The binder covered a broad patch of β-strands and neighbouring loops on its target, an iron-binding zinc finger CDGSH type domain-containing protein from Bacteroides. The sequence used may represent just one domain of that protein. All structures and binding effects described here were predicted by computer, and none was measured in a laboratory.

Target sequence: METEENMVAITATPNGPFIVEGNFKLIDREGKTEVRKGRIALCRCGRSYKQPFCDGTHRKIHYNDLSLK

Starting binder, a 92-residue miniprotein: SRNFIIIDVLDDGRILLTLRVDGRPVFAQLFDADGRFLRSSPLSAERYERLRARSRLRAHVPVGEADLERVAEFFRALARGRSPTLVFPNPQ

A model of the two together, with the target as the first chain:
Amino acid sequence: METEENMVAITATPNGPFIVEGNFKLIDREGKTEVRKGRIALCRCGRSYKQPFCDGTHRKIHYNDLSLK
Amino acid sequence: SRNFIIIDVLDDGRILLTLRVDGRPVFAQLFDADGRFLRSSPLSAERYERLRARSRLRAHVPVGEADLERVAEFFRALARGRSPTLVFPNPQ
């Protein structure tokens, strides 16, 4: 039986966040740990209301936004 | 696994990217909130720890030993101002 062995992909965008896809662990400031399988974008665009995650605000700013979605 | 790419999002929006090998930070890079490269490793141990203490979110991405060279190349490309993509299999 094969599991779907996920590849890990980290994309460094020229004007924005690091996009991380795959299996990884997230640890917040209080030490709370969450295992993730999926895709996240790590950014601070100055206008995101859900920092440290991008919430789509980059699309609306429209400066060469290669980082999201 | 004792090899990780660690991504810290700091409270001022900067991103600290670390490669840990065998539990030790061997390479660290600091980026501003827009992802522009600010500093390559190594930082002094004191400065590195001060930066890490400002982390509000930390991602731990495991790396297999067979892929460490590929990861090192990714870090080097970042230090040269490139926008690389890194792909490798999740270690088991």
């Amino acid at each position: 039986m094969e599991t779907e062995e996920n590849m890990v992909a980290i994309t460094a965008t020229p004007n924005g966040p690091f996009i991380v896809e795959g299996n990884f662990k997230l640890i917040d400031r209080e030490g709370k740990t969450e295992v993730r399988k999926g895709r996240i974008a790590l950014c601070r665009c100055g206008r995101s209301y859900k920092q440290p995650f991008c919430d789509g605000t980059h699309r609306k700013i429209h400066y060469n936004d290669l980082s999201l979605k | 696994s004792r090899n990780f790419i660690i991504i810290d999002v700091l409270d001022d929006g900067r991103i600290l990217l670390t490669l840990r090998v065998d539990g030790r930070p061997v390479f660290a890079q600091l980026f501003d909130a827009d992802g522009r490269f600010l500093r390559s490793s190594p930082l002094s141990a004191e400065r590195y720890e001060r930066l890490r203490a400002r982390s509000r979110l930390r991602a731990h991405v495991p790396v297999g030993e067979a892929d460490l060279e590929r990861v090192a190349e990714f870090f080097r490309a970042l230090a040269r101002g490139r926008s690389p993509t890194l792909v490798f299999p999740n270690p088991q």

In the starting model, the binder's fifth strand paired with the target backbone at K25, I27 and R29, while its sixth strand and flanking loops ran along target N6 to A12. Other binder side chains rested on target I10, F18, L42 and P52. Each trial mutated the best design so far, called the parent sequence, and was judged against it.

Trial 1 combined A59→W + P84→L. One would expect this variant to bind the target more weakly than the parent sequence. On the fifth strand, alanine had only grazed target K25 and L26, whereas tryptophan pressed against L26, I40, L42 and F53. In the loop before the sixth strand, leucine lost the backbone hydrogen bond that proline had made with target A12. The binder shifted, forming new hydrogen bonds but giving up its D11 salt bridge to target R29 and some packing on L42 and F18. The bulky indole may have displaced it, though the two mutations were not separated.

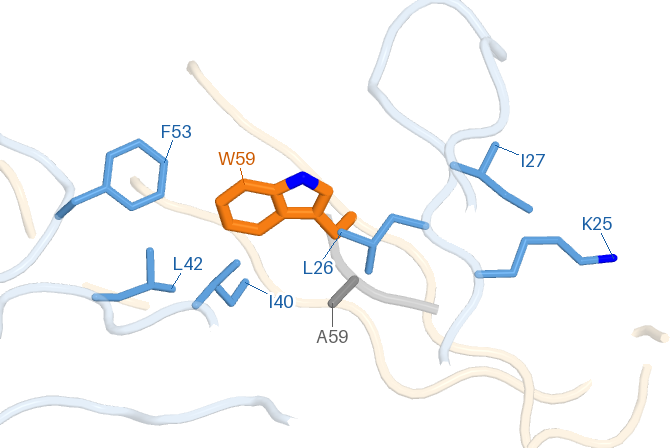
A59→W, with the old side chain in gray, the new one in orange, and target residues including L26, I40, L42 and F53 in blue. Only one of the repeated predictions is pictured each time, with dashes for its possible hydrogen bonds; a bond that most other predictions lack is treated as absent in the text.

Trial 2 made H60→E on the fifth strand. The variant was predicted to bind about as well as the parent sequence, and was not kept. Like histidine, glutamate hydrogen-bonded through its backbone to target K25 and lay against I27. Strand pairing uses main-chain atoms, which may explain why a different side chain mattered so little.

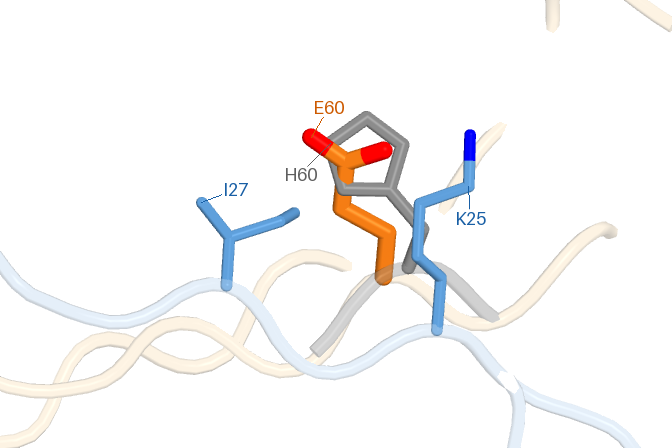
H60→E beside target K25 and I27.

Trial 3 changed the loops at either end of the sixth strand with S83→D + N90→L. The computed result was weaker binding, so the parent sequence stood. Aspartate added target T13 to serine's contact with P14, and leucine kept asparagine's contacts with target N6 and V8 while also reaching N23. Elsewhere, binder R56 lost its backbone bond to target R29, and binder A33 left target R44. These losses may have outweighed the local gains, but neither mutation could be singled out.

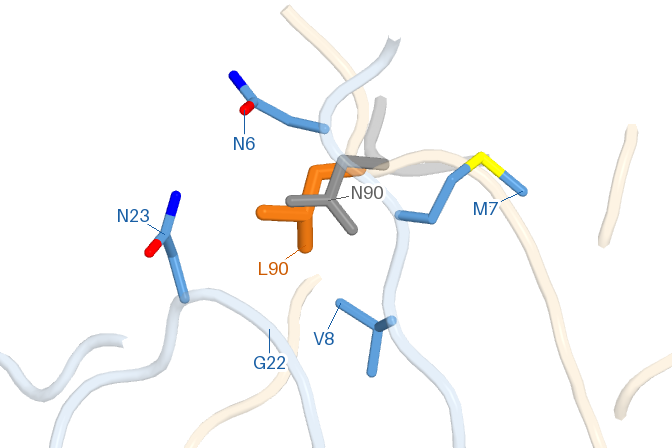
N90→L near target N6, V8 and N23.

Trial 4 placed I15→F on the second strand. Weaker binding than that of the parent sequence was to be expected from the model, and isoleucine stayed. Both side chains rested on target F18, so the contacts did not explain the decline. Bringing two aromatic rings together does not by itself improve a fit.

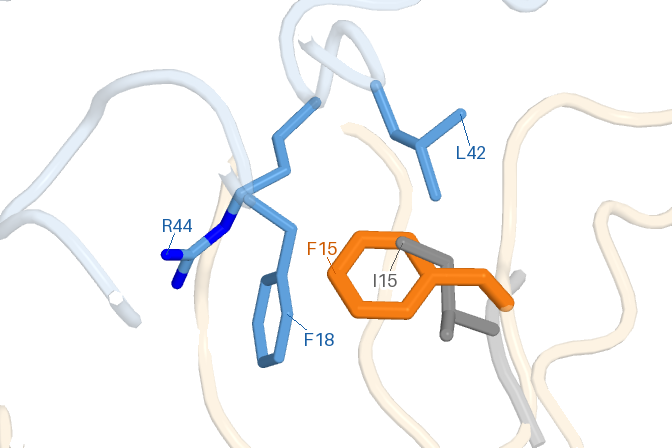
I15→F with target F18, L42 and R44.

Trial 5 made A59→V on the fifth strand. This variant was predicted to bind the target better, and became the parent sequence. Where alanine had scarcely reached the surface, valine settled against target F24, L26 and I40. The backbone of binder D34 and G35 also gained hydrogen bonds to target Y63 and R44, respectively, although some packing on R44 and F18 was lost. Valine favors β-strands and probably filled this hydrophobic hollow without the crowding suspected for tryptophan.

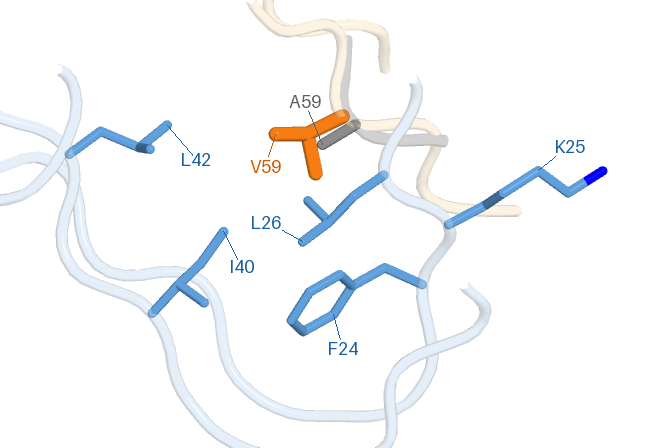
A59→V among target F24, L26, I40 and L42.

Trial 6 introduced S83→K in the loop before the sixth strand. The calculation gave tighter binding, and lysine was carried forward alongside V59. Serine had touched target P14, while the longer lysine lay against A12, P14 and D65 and formed a salt bridge with D65. It also came near the positive charge of target R44, and binder G81 lost a backbone bond to target L68. The salt bridge and wider packing apparently more than paid for those costs.

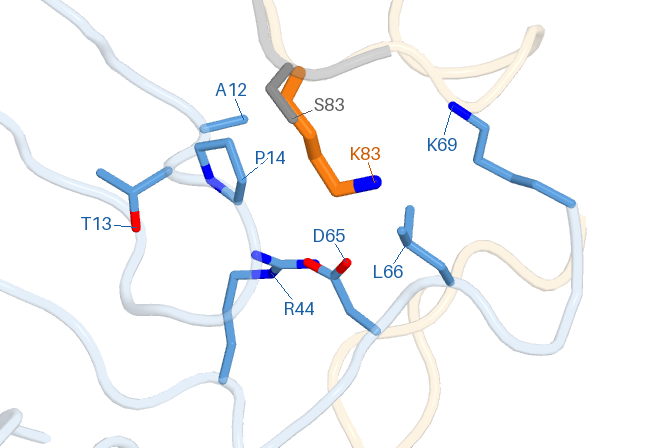
S83→K with target A12, P14, R44 and D65.

Trial 7 paired V61→I + R82→W. One would expect this variant to bind about as tightly as the parent sequence, which was retained. On the fifth strand, isoleucine turned valine's glancing contacts with target I10 and V20 into firmer packing. In the loop, tryptophan leaned on target K69, where arginine had found no lasting partner. Together, these added contacts brought no clear predicted benefit.

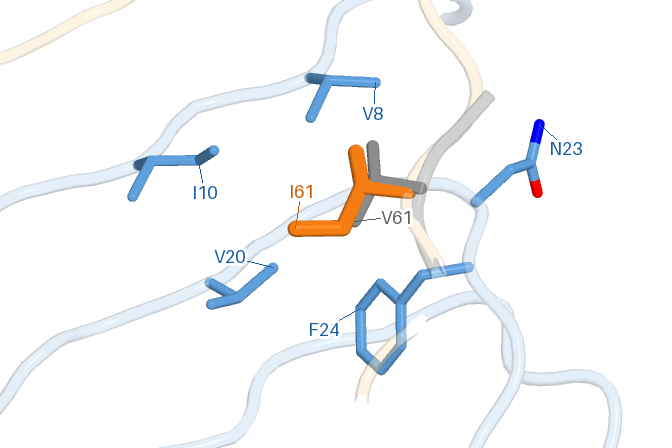
V61→I near target V8, I10, V20 and F24.

Trial 8 reversed a loop charge with K83→D. The variant was predicted to bind far worse and was discarded. Aspartate still touched target P14, but the packing on A12 and the salt bridge with D65 disappeared, as did hydrogen bonds from binder D34 and R36 to target Y63 and N64. A short, negative side chain seems poorly suited to a site near the acidic target D65. This single mutation supported the case for lysine, and suggested that aspartate had contributed to the decline in trial 3.

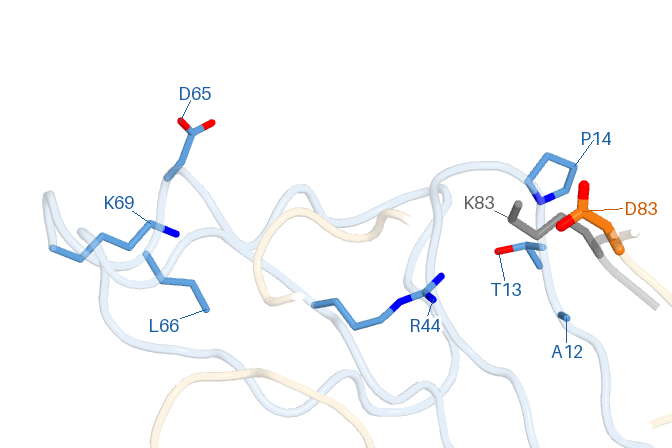
K83→D with target A12, P14, R44 and D65.

Trial 9 made L86→M on the sixth strand. Computed binding was essentially unaltered, so leucine remained. Methionine preserved the backbone bond to target I10 and added packing against that residue, while neighbouring binder T85 engaged target T11. A flexible hydrophobic side chain appeared acceptable here without offering an advantage.

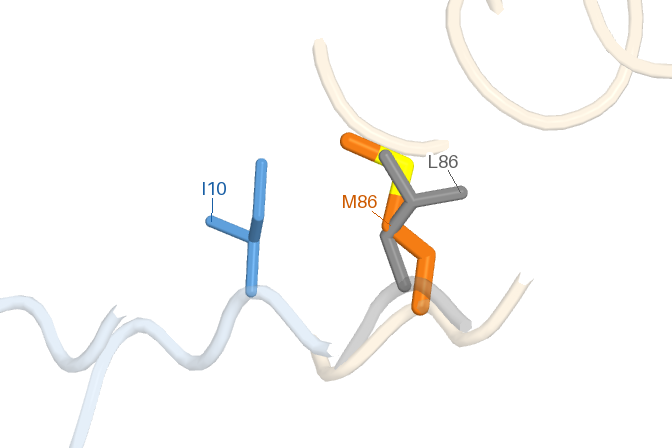
L86→M beside target I10.

Trial 10 put V87→P in the same strand. The model led one to expect much weaker binding than with the parent sequence, and the mutation was dropped. Valine had covered target M7 and A9, but proline reached only M7. Farther away, binder G35 and R36 lost hydrogen bonds to target R44 and N64. Proline restricts backbone angles and lacks an amide hydrogen, so it probably distorted a strand that had to lie evenly along the target.

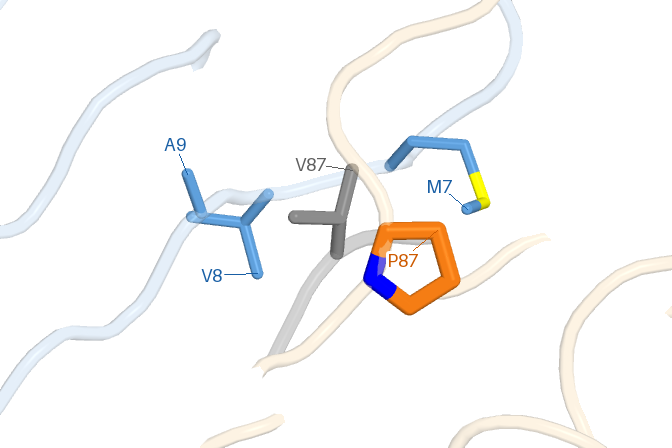
V87→P alongside target M7, V8 and A9.

Trial 11 removed a charge from the fifth strand with R56→Q. The variant bound about as well in the prediction, and the parent sequence was unchanged. Arginine had rested on target P52, whereas glutamine merely brushed I27, D28, R29 and P52. The arginine's packing therefore seemed to contribute little.

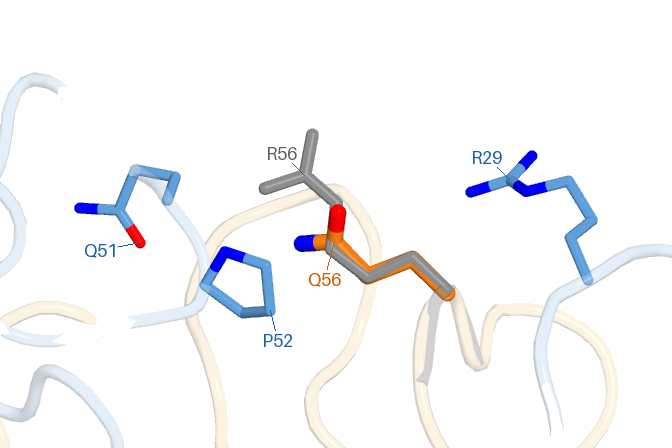
R56→Q near target R29, Q51 and P52.

Trial 12 changed the adjacent residue with L57→P. Far weaker binding was computed, and leucine was kept. It had nestled against target L26, P52 and F53, while proline only skimmed I27 and D28. Hydrogen bonds from binder G35 and R36 to target R44 and N64 also vanished. The likely cost was twofold, since a hydrophobic anchor was removed and a residue ill suited to strand pairing took its place.

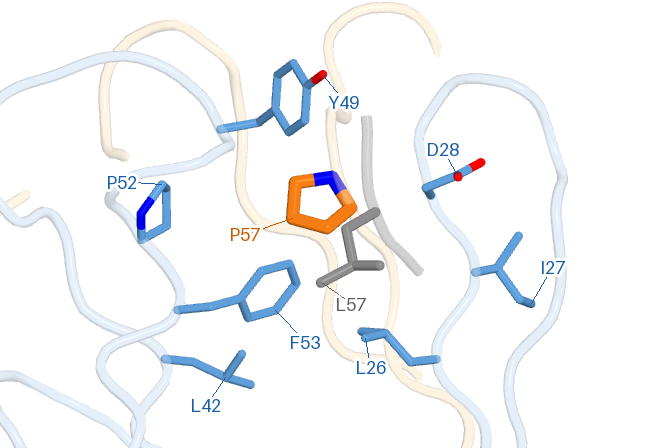
L57→P with target L26, I27, D28, P52 and F53.

Trial 13 combined L43→A + H60→E. One would expect this variant to bind more tightly than the parent sequence, and both mutations were carried forward. Binder position 43, in a loop, had no persistent contact with the target as either leucine or alanine. Glutamate kept the backbone bond to target K25, with its packing now on I27 instead of K25. Binder T85 gained contact with target T11, and binder N90 gained a hydrogen bond to target N23 while leaving V8. H60→E alone had been neutral on an earlier parent, so the gain could reflect an indirect effect of alanine, the changed background or the combination. The contacts did not settle which.

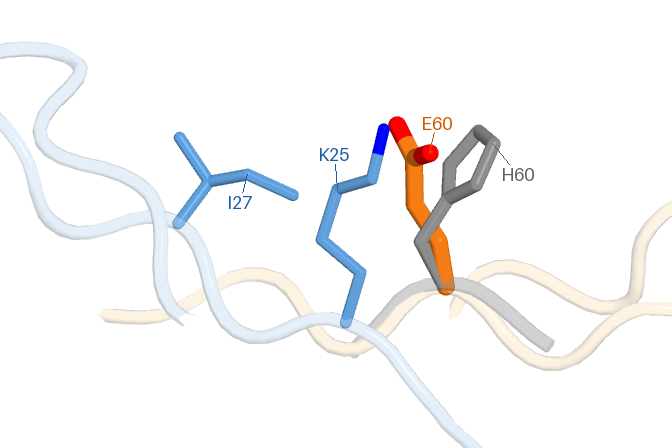
H60→E next to target K25 and I27.

Trial 14 joined G35→S + L86→F. The variant was predicted to bind much worse and was set aside. Glycine's backbone had hydrogen-bonded to target R44, but serine bonded to the backbone of P14 instead, and its loop neighbours D34 and R36 lost their bonds to target Y63 and N64. Phenylalanine retained the sixth strand's backbone bond to target I10. Glycine may have allowed a loop shape that serine could not adopt, although an effect of the larger ring at position 86 could not be excluded.

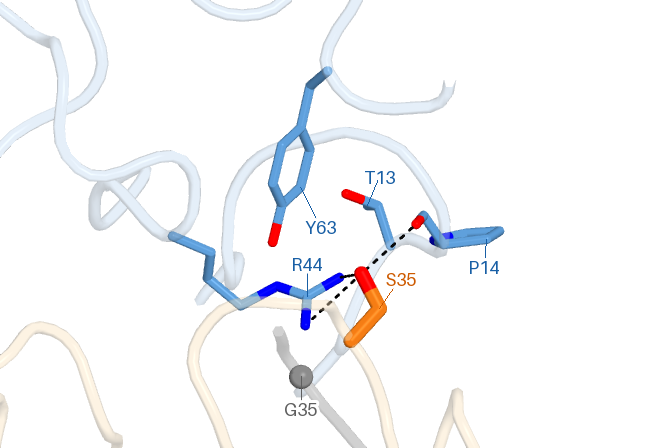
G35→S, with the old binder laid onto the new pose, near target T13, P14, R44 and Y63.

Trial 15 made L78→Y in the second helix. The calculation gave far weaker binding, and the parent sequence stood. Leucine had lightly touched target A12 and F18. Tyrosine hydrogen-bonded to the A12 backbone and lay against A12 and L68, but the packing around target F18 was rearranged, with binder I7 and L17 replacing I15 and F31. Binder R36 also lost its bond to target N64. The larger side chain plausibly made its new contacts at the expense of the surrounding fit.

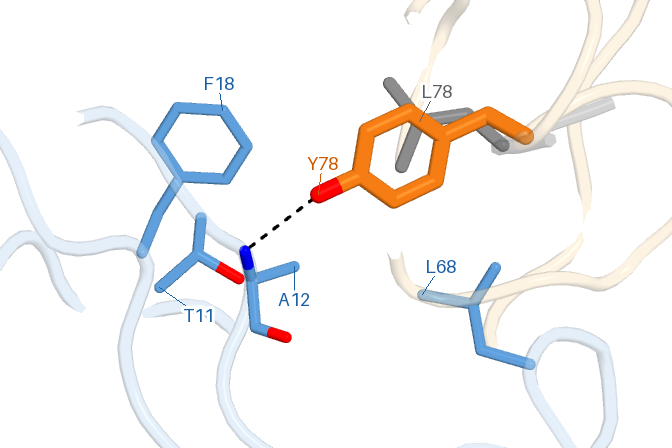
L78→Y among target T11, A12, F18 and L68.

Trial 16 reversed a charge on the fifth strand with R56→E. About the same binding as that of the parent sequence was to be expected, and the mutation was not adopted. In this parent, arginine made only faint contacts around target R29 and P52, while glutamate formed a backbone bond with R29. Together with the glutamine result, this suggested that charge at binder position 56 mattered little.

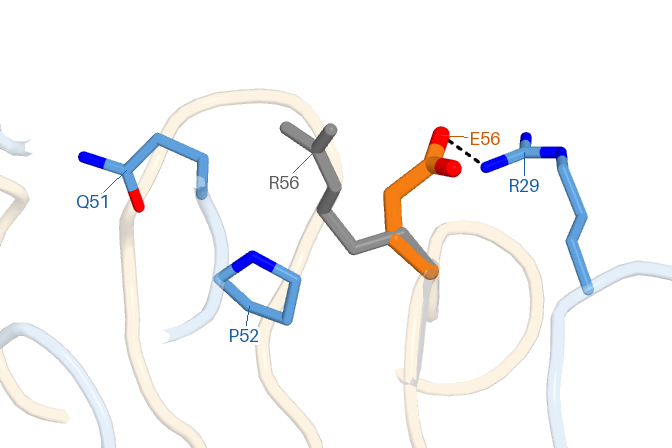
R56→E near target R29, Q51 and P52.

Trial 17 altered two loops with R36→Q + N90→Q. The variant bound far worse in the model, and neither mutation was kept. Arginine had hydrogen-bonded to the backbone of target N64, whereas its replacement just grazed S67. At position 90, glutamine kept the backbone pairing with target N6 but lost asparagine's additional hydrogen bond to it, and now touched V8 and bonded to the N23 backbone. Both sites may depend on a polar side chain of suitable reach, though their shares of the loss remained unknown.

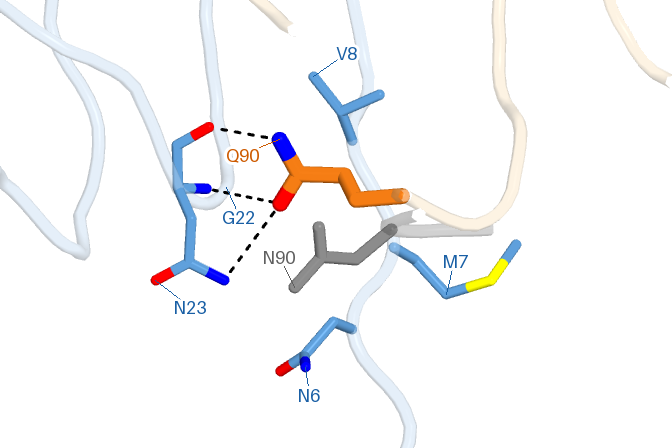
N90→Q near target N6, V8 and N23.

Trial 18 placed R80→M in the second helix. Computed binding was about the same, and arginine stayed. Neither side chain made lasting contact with the target, consistent with a position that had little part in the interface.

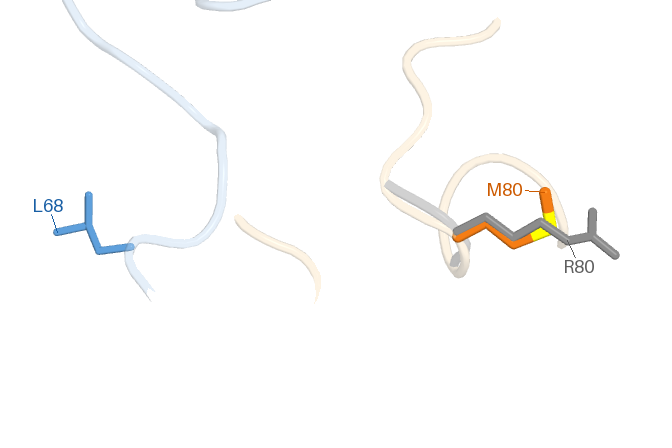
R80→M with target L68.

Trial 19 paired R56→K + P84→R. One would expect this variant to bind far more weakly than the parent sequence, which was retained. Lysine, like arginine before it, hardly engaged the target, and position 84 kept its backbone bond to target A12. However, binder K83 came away from A12, binder V61 left target I10, and binder R36 lost its bond to target N64. Since position 56 had tolerated other changes, the loss of a proline that may have braced the loop was the likelier cause. Both trials that replaced P84 fared poorly, but neither changed it alone.

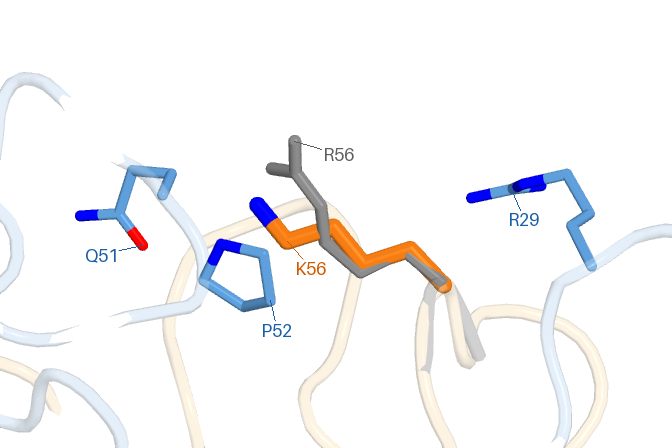
R56→K near target R29, Q51 and P52.

The best design overall came from trial 13 and carried L43→A + A59→V + H60→E + S83→K. It was predicted to bind far better than the starting binder, and its interface was modelled with confidence.

Final sequence: SRNFIIIDVLDDGRILLTLRVDGRPVFAQLFDADGRFLRSSPASAERYERLRARSRLRVEVPVGEADLERVAEFFRALARGRKPTLVFPNPQ

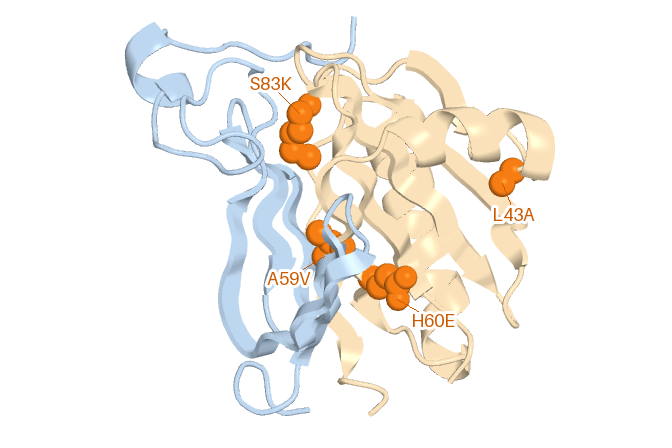
The whole final complex, with the target in pale blue, the binder in pale orange and the side chains that differ from the start as orange spheres.

The predictions favored a binder that paired its backbone with two stretches of the target, K25 to I27 and N6 to A12, and supported that pairing with hydrophobic side chains of moderate size. On the fifth strand, this meant leucine at 57 against target L26, P52 and F53, and valine at 59 against target F24, L26 and I40. On the sixth, binder V87 and F88 covered target M7 and V8, while binder I15 and F31 met target F18 from other strands. Among the loops, the models favored lysine at 83 within reach of target D65. Less certainly, because the evidence came from paired mutations, they favored keeping binder P84 and N90, along with G35 and R36 for their hydrogen bonds to target R44 and N64.

Binder positions 56, 60 and 80 tolerated changes of charge, and position 86 accepted methionine. The predictions argued against proline at strand positions 57 and 87, aspartate at 83, and larger aromatic side chains at 15, 78 and possibly 59. A new contact alone was often not enough, and the models generally favored one that also left the neighbouring strands and loops in place.